Variants of an antibody Fv against rubredoxin

Target, rubredoxin: MNKKQCPEIPFWGASYPDARCIGGMLYDLDKCDENGNLHEPIDDIPCPFCRTEDFIESDPFNMVDRICHDLMEDDSAEQYDTHVDEAHDKAREWYMNWIERMRAKYGRL

Starting Fv: VH: QVQLVQSGAEVKKPGASVKVSCKASGYTFTDYMMHWVRQAPGQGLEWMGRIYPYSGRTKYAPRLQDRVTMTRDTSTSTVYMELSSLRSEDTAVYYCARESNAGPAYWGQGTTVTVSS VL: DVVMTQSPLSLPVTLGQPASISCKSSQSLLMSFGETYLNWFQQRPGQSPRRLIYEVSIRDSGVPDRFSGSGSGTDFTLKISRVEAEDVGVYYCMQQKYTPTTFGQGTRLEIK

Structure prediction before any mutation:
Amino acid sequence: MNKKQCPEIPFWGASYPDARCIGGMLYDLDKCDENGNLHEPIDDIPCPFCRTEDFIESDPFNMVDRICHDLMEDDSAEQYDTHVDEAHDKAREWYMNWIERMRAKYGRL
Amino acid sequence: QVQLVQSGAEVKKPGASVKVSCKASGYTFTDYMMHWVRQAPGQGLEWMGRIYPYSGRTKYAPRLQDRVTMTRDTSTSTVYMELSSLRSEDTAVYYCARESNAGPAYWGQGTTVTVSS
Amino acid sequence: DVVMTQSPLSLPVTLGQPASISCKSSQSLLMSFGETYLNWFQQRPGQSPRRLIYEVSIRDSGVPDRFSGSGSGTDFTLKISRVEAEDVGVYYCMQQKYTPTTFGQGTRLEIK
Repeated sequence: MNKKQCPEIPFWGASYPDARCIGGMLYDLDKCDENGNLHEPIDDIPCPFCRTEDFIESDPFNMVDRICHDLMEDDSAEQYDTHVDEAHDKAREWYMNWIERMRAKYGRL
Repeated sequence: QVQLVQSGAEVKKPGASVKVSCKASGYTFTDYMMHWVRQAPGQGLEWMGRIYPYSGRTKYAPRLQDRVTMTRDTSTSTVYMELSSLRSEDTAVYYCARESNAGPAYWGQGTTVTVSS
Repeated sequence: DVVMTQSPLSLPVTLGQPASISCKSSQSLLMSFGETYLNWFQQRPGQSPRRLIYEVSIRDSGVPDRFSGSGSGTDFTLKISRVEAEDVGVYYCMQQKYTPTTFGQGTRLEIK
């Protein structure tokens, strides 16, 4: 009987875990006051592990736009509108796979 | 662990419909896409489509979109694929497969559908 | 539709020798964020497909390290460093960047 946790993960470009879930929100471990207390996050980023749907909808890596542009044949608004729904679906797939990778790498203990 | 258990073999006549079920266990059903892939005897793999169980949103292979319907029942963690207006060319083994890392990673045991007159 | 072309279609190999299977896509499978949506599958006689490799070169859990994948953009290769009797079957590449998802036509590996 294994208990899934909200592991600390690299999130803001660090090569080490720099994000922690507190109360369903991600906090940056490198941002603290003079007493070492973590600051509330400036941007409300939901925890990907306990608030998965909110996290995906917030799209913090801008995956919808990136994928949409990868699918487009030209840089027109018509092409964007043609592909944006599929880009949403593929972004969700990407985030679910990313979460799976984060649990596998950092979710021990 | 992830398990996908499909419904049993079917024998159908041309013009009929078939509905194959795929019951998932060992993971959060609504979090991953489910693919359907078929394989005619002695032939390669043909992607039929996918469904995202959270929303029910589907995408179908264009060759099949007029005849295929994929649905899910979240209360039983089951995905269904229905193929209508069956032809002898639809004789195949039908697989469900759960997405992982941008591809169908976990496969059901397959369901043989035979269409003969 | 993106066409995935495998070669050879039939690959007789002596036990213990290396094998190599080519897969070429009609369009680049590279995403702007660096991922490449190319998978390899093995189907042993009478069995469901089994994924061996995803994202060009990453082996799935439980896949022996004699299997390796490489390539980029449109040109991809699956290698088996030393073929074993259990490796007999049909091998497929697959792309998932574009919808519809498409498979190669398959490469039948046989022991000669």

The site was a helical surface with a highly charged stretch (D85, E86, D89, K90, R92, E93) and a more hydrophobic patch (M63, I67, W94). At the start, CDR-H2 faced D89 and R92, CDR-H3 lay against E93 and N97, and CDR-L1 covered the hydrophobic patch.

Binder residues are marked VH or VL, and unmarked residues belong to the target. Numbering is sequential along each chain. All structures and binding effects were computed, and none was measured. Each variant was built on and compared with the best design so far, called the reference.

VL M31F, in CDR-L1, was predicted to be beneficial and became the reference. The phenylalanine lay against I67 and D70, as the methionine had, and its rigid ring may have fitted that surface better. VL K97 came into contact with L71, while VH E99 eased away from E93 and VL F33 from R66.

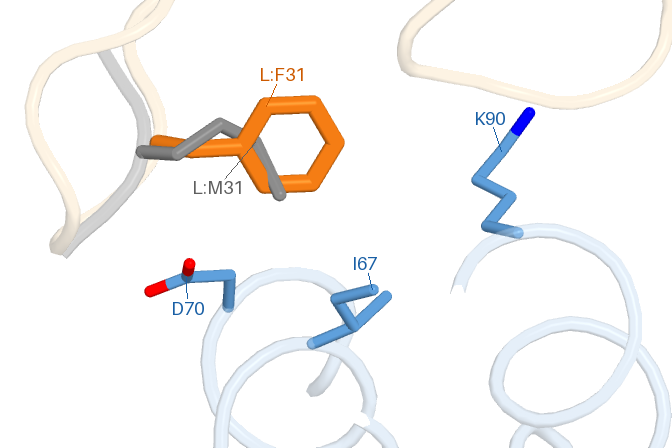
VL M31F with I67, D70 and K90, showing the old side chain in gray, the new one in orange and target residues in blue. Throughout, dashed lines are the polar contacts of just the one model drawn; the discussion ignores those that don't recur across predictions.

VH M33F, in CDR-H1, was predicted to be strongly deleterious. The methionine had rested against E93. The variant could not be placed reliably on the target, so there were no new contacts to explain the result.

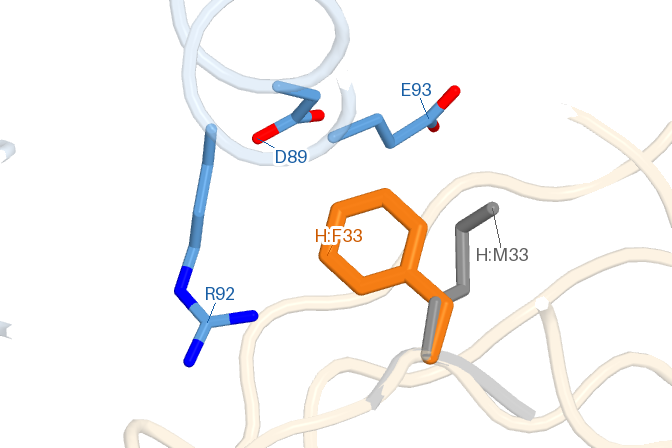
VH M33F laid onto the reference pose, with D89, R92 and E93.

The prediction for VH R57N/S100H with VL F33M was deleterious. VH N57 gave up the arginine's salt bridge to D89, and VL M33 still touched M63 and I67 but no longer reached W94. VH H100 kept the serine's hydrogen bond to target E100. Either loss could have contributed.

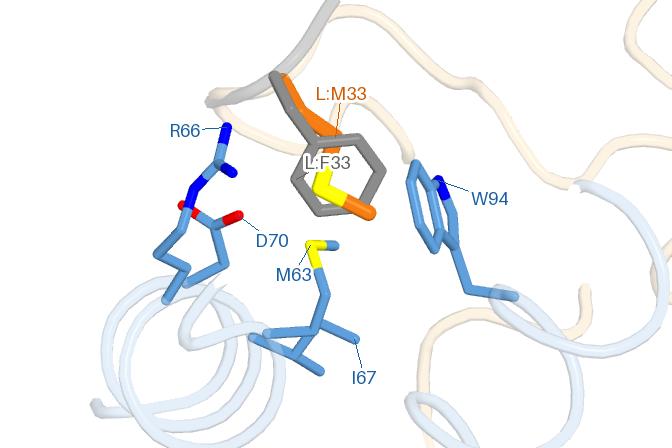
VL F33M with M63, R66, I67, D70 and W94.

VH E99L/N101D with VL T99L was predicted to be neutral and was not kept. VH L99 removed a negative charge near E93, but VH D101 introduced another, while trading a backbone hydrogen bond to N97 for a salt bridge with K90. VL L99 touched E86 without the threonine's hydrogen bond. Gains and losses may have cancelled.

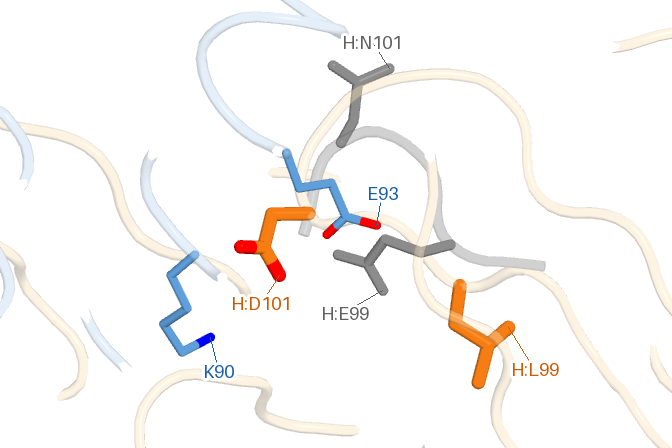
VH E99L/N101D with K90 and E93, the old binder laid onto the new pose.

A strongly deleterious effect was predicted for VH D31N with VL E35R/Y98F. In the reference, VH D31 touched M96 close to E53, VL E35 hydrogen-bonded to W94, and VL Y98 lay against L71. Arginine cannot accept a hydrogen bond from tryptophan as glutamate does, but with no dependable model of the complex the cause remained open.

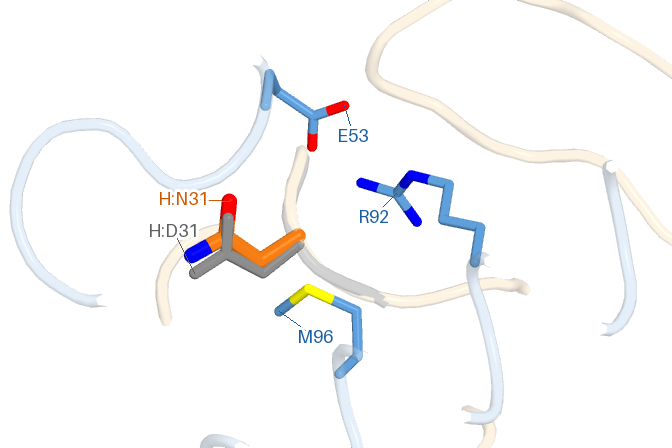
VH D31N laid onto the reference pose, with E53, R92 and M96.

VH M33F/E99I/S100V was predicted to be beneficial, and all three changes were carried forward. Where methionine had met only E93, VH F33 spread across D89, K90 and E93 and made a backbone hydrogen bond to E93. VH I99 had no lasting contact but removed the like charge beside E93. VH V100 exchanged a hydrogen bond to target E100 for packing against E93 and N97. Elsewhere, VH D31 gained a salt bridge with R92 and VH R50 lost its bridge with D89. Since VH M33F alone had fared badly, the ring apparently depended on one or both CDR-H3 changes.

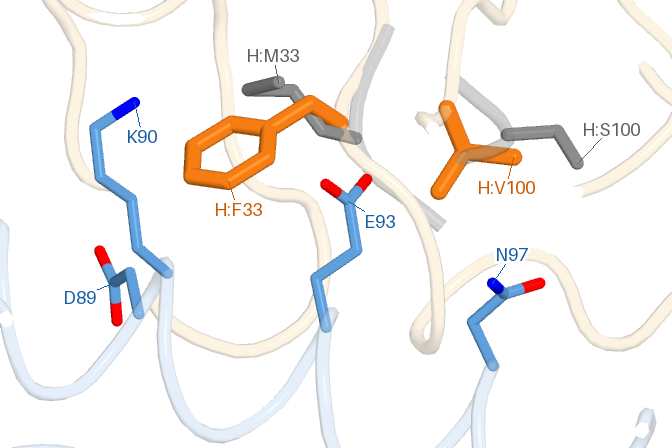
VH M33F/S100V with D89, K90, E93 and N97, the old binder laid onto the new pose.

Pairing VH D31Q with VL F33W was predicted to be deleterious. VH Q31 stayed against M96 but, being uncharged, lost the salt bridge with R92, and the backbone hydrogen bond from VH T30 to R92 went too. The larger VL W33 added contact with R66. The losses around R92 may have outweighed this and other gains.

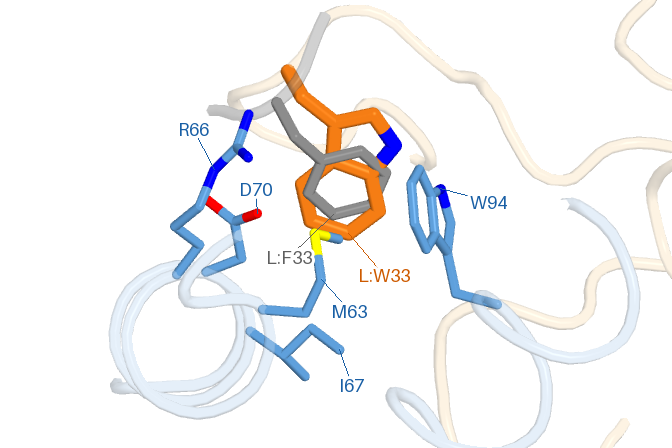
VL F33W with M63, R66, I67, D70 and W94.

VL F31T/Q96D was predicted to be beneficial and became the reference. VL T31 only grazed D70, where the ring had covered I67 and D70, and VL D96 lost the glutamine's faint contact with K90. The gains appeared elsewhere: VL S32 hydrogen-bonded to the backbone of R66, VL F33 regained R66, and VH K59 formed a salt bridge with E86. The smaller side chains may have let their neighbours settle closer.

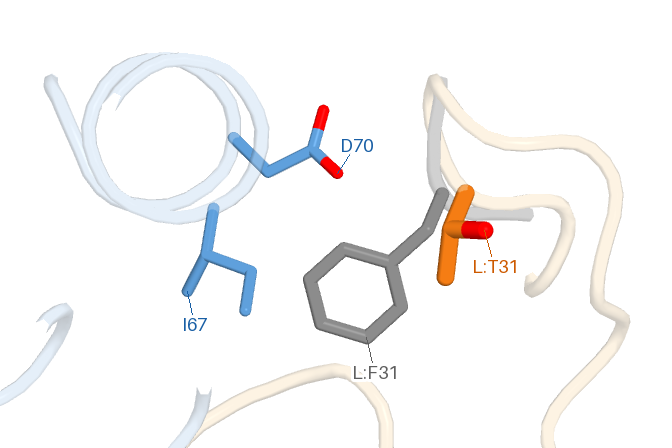
VL F31T with I67 and D70.

For VH Y52W/N101F, the predicted effect was strongly deleterious. VH W52 still lay across D89, R92 and E93 but lacked the tyrosine's hydrogen bonds to R92 and the backbone of E93. Polar links from VH T30 and VH D31 to R92, and from VH S55 to D89, also disappeared. VH F101 kept the backbone hydrogen bond to N97, which made the bulkier ring in CDR-H2 the likelier cause.

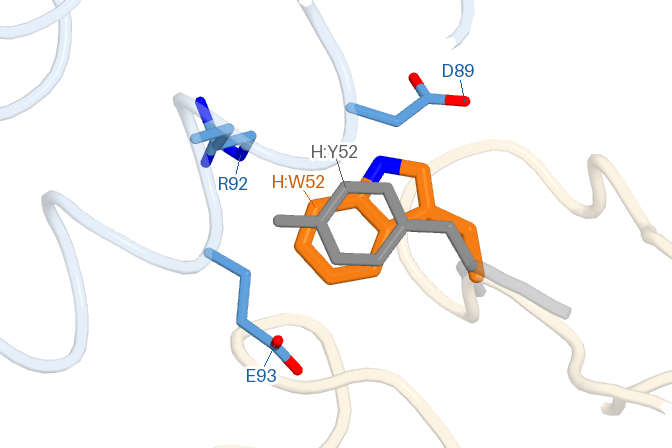
VH Y52W with D89, R92 and E93.

VH F33Y was predicted to be neutral, and phenylalanine was retained. Tyrosine reproduced its contacts with D89, K90 and E93, and the added hydroxyl found no target partner. VL T99 lost its hydrogen bond to E86 at no evident net cost.

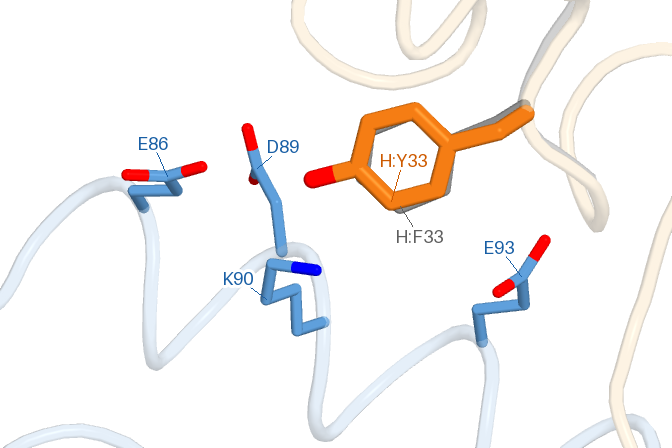
VH F33Y with E86, D89, K90 and E93.

VH Y54F also came out neutral in the prediction and was not kept. The ring stayed against R92 and additionally touched E53, suggesting that the hydroxyl had contributed little.

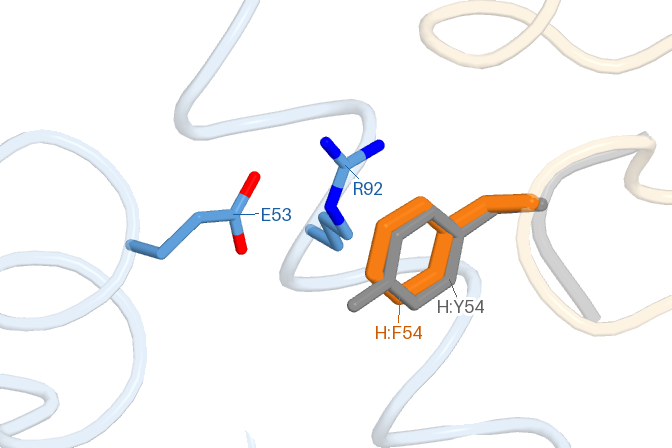
VH Y54F with E53 and R92.

VH Y52P/R57L with VL E35D was predicted to be strongly deleterious. Of the tyrosine's contacts, VH P52 kept only D89. VH L57 merely brushed D85 and D89, losing the salt bridge to the latter. The shorter VL D35 still hydrogen-bonded to W94 but no longer lay against it. Stripping polar groups from CDR-H2 probably suited this charged surface poorly.

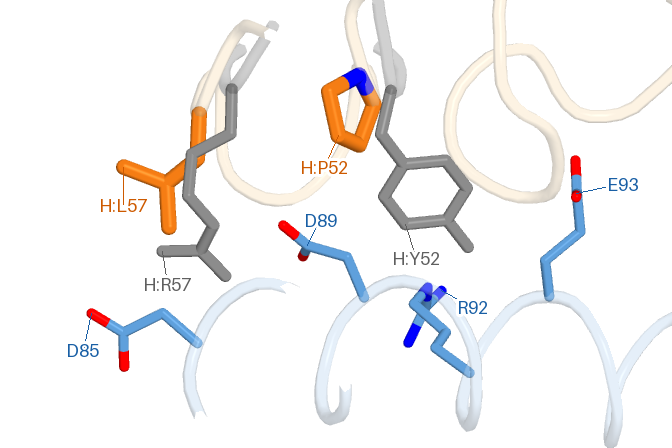
VH Y52P/R57L with D85, D89, R92 and E93.

A deleterious effect was predicted for VH F33H/N101S with VL E35Y. VH H33 kept the ring contacts and added a hydrogen bond to E93, but VH S101 lost the backbone bond to N97. VL Y35 stayed against W94 while its hydrogen bond moved to target R101. The new bonds apparently did not make up for the old ones, though no change was isolated.

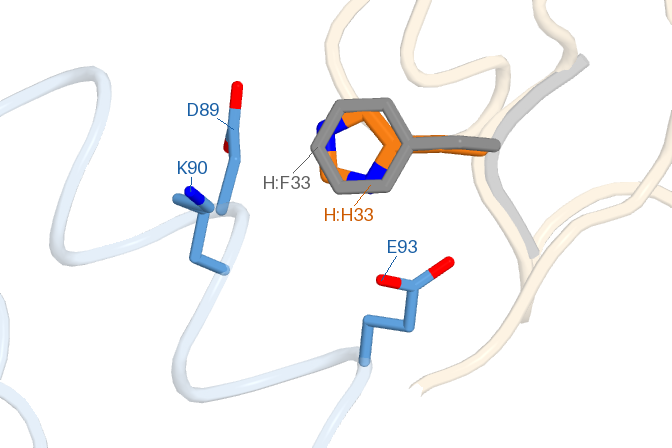
VH F33H with D89, K90 and E93.

Combining VH Y52N/V100W with VL F33L was predicted to be strongly deleterious. VH N52 offered only a hydrogen bond to D89 in place of the tyrosine's broad contact. VH W100 extended to M96, but VH Y32 came away from E93 and N97, perhaps through crowding. VL L33 exchanged I67 for W94. Like charges also drew together, VH D31 near E53 and VL D96 near E93.

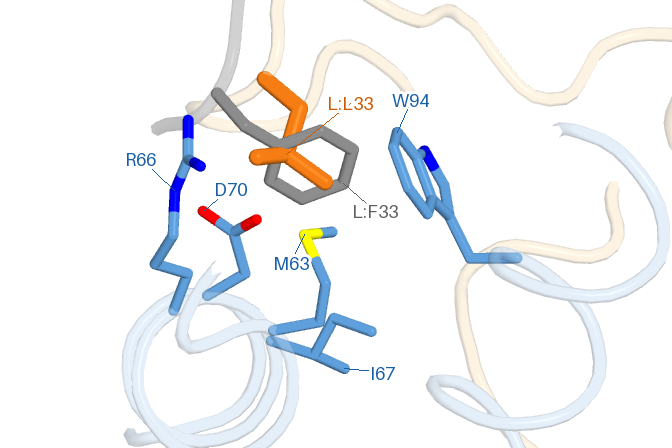
VL F33L with M63, R66, I67, D70 and W94.

VH Y54W with VL F33Y was predicted to be neutral, leaving the reference unchanged. VH W54 kept R92 and added E53, while VL Y33 covered M63, R66 and I67 just as phenylalanine had. Both positions seemed to tolerate these aromatic exchanges.

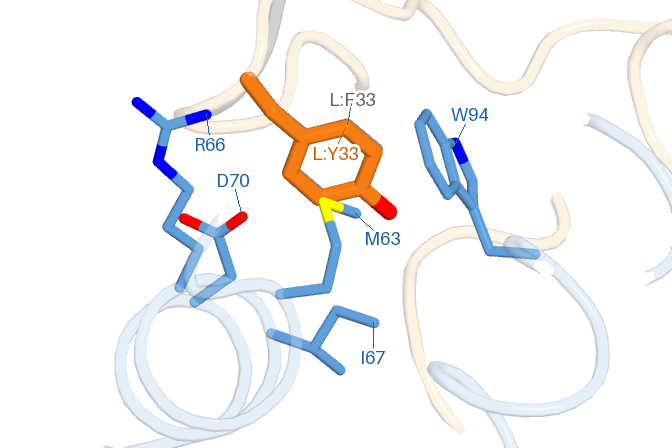
VL F33Y with M63, R66, I67, D70 and W94.

The prediction for VH R57K was deleterious. Arginine had leaned on D85 and formed a salt bridge with D89, and lysine bridged to both, so the local contacts did not explain the result. The loss of the backbone hydrogen bond from VH N101 to N97 suggested a cost elsewhere in the interface.

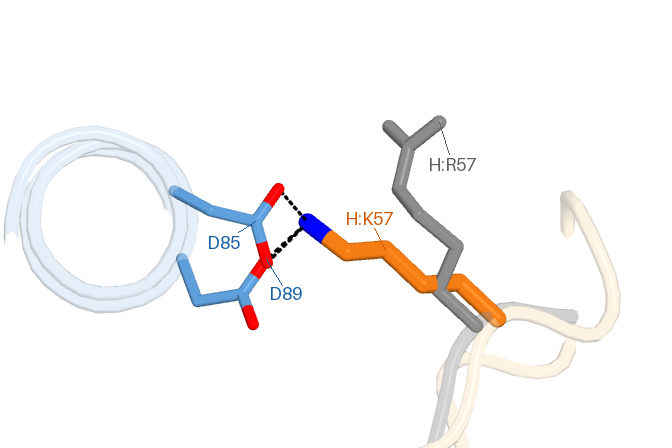
VH R57K with D85 and D89, the old binder laid onto the new pose.

VH Y52H/K59Y with VL E35M was predicted to be strongly deleterious. VH H52 touched D89 and R92 but lost E93 and the tyrosine's hydrogen bonds. VH Y59 replaced the salt bridge to E86 with a hydrogen bond to D89, and VL M35 scarcely reached W94. Each change removed a polar interaction, so the cost may have been shared.

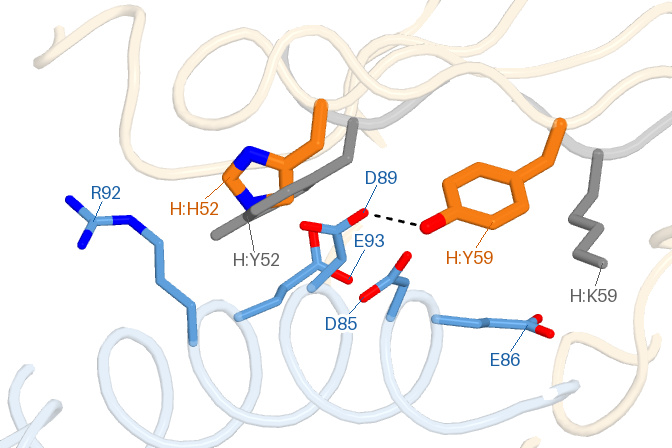
VH Y52H/K59Y with D85, E86, D89, R92 and E93.

On its own, VH R57N was predicted to be neutral and was not adopted. Asparagine gave up contact with D85 and held D89 by a hydrogen bond instead of a salt bridge. Taken with the lysine result, this suggested that positive charge was neither necessary nor sufficient here.

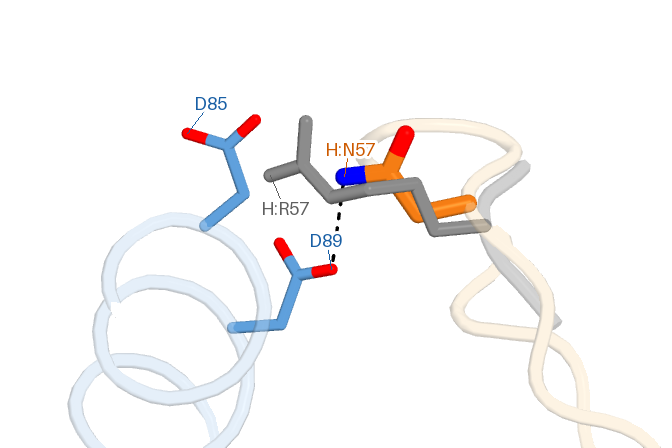
VH R57N with D85 and D89.

The best design overall carried VH M33F/E99I/S100V and VL M31T/Q96D. Together these changes were predicted to be strongly beneficial relative to the start, and the interface was modelled with confidence.

Final Fv: VH: QVQLVQSGAEVKKPGASVKVSCKASGYTFTDYFMHWVRQAPGQGLEWMGRIYPYSGRTKYAPRLQDRVTMTRDTSTSTVYMELSSLRSEDTAVYYCARIVNAGPAYWGQGTTVTVSS VL: DVVMTQSPLSLPVTLGQPASISCKSSQSLLTSFGETYLNWFQQRPGQSPRRLIYEVSIRDSGVPDRFSGSGSGTDFTLKISRVEAEDVGVYYCMQDKYTPTTFGQGTRLEIK

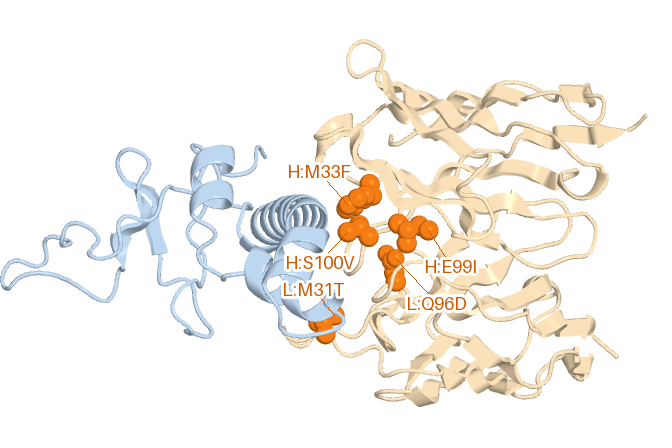
The final complex, with the target in pale blue, the binder in pale orange and the side chains that differ from the start as orange spheres.

On the charged stretch, the predictions favored aromatic rings lying across D89, K90, R92 and E93, surrounded by polar partners. Tyrosine at VH 52 supplied both packing and hydrogen bonds, and every variant that replaced it was predicted to be strongly deleterious, although each carried other changes. VH 33 suited phenylalanine or tyrosine in the company of hydrophobic VH I99 and VH V100, and VH 54 accepted each aromatic tried. Around these rings, the favored design paired VH D31 with R92, VH K59 with E86 and the backbone of VH N101 with N97. Arginine or asparagine at VH 57 served D89.

On the hydrophobic patch, the predictions favored phenylalanine or tyrosine at VL 33, with VL S32 bonded to R66 and D70 and glutamate at VL 35 bonded to W94. The smaller VL T31 and VL D96 were favored as a pair. The predictions argued against lysine at VH 57 and against phenylalanine at VH 33 with the original CDR-H3. From combined changes only, they also argued against replacing VH Y52, VH D31 or VL E35. Extra contact generally did not pay when it came at the expense of the polar network around R92, W94 and N97.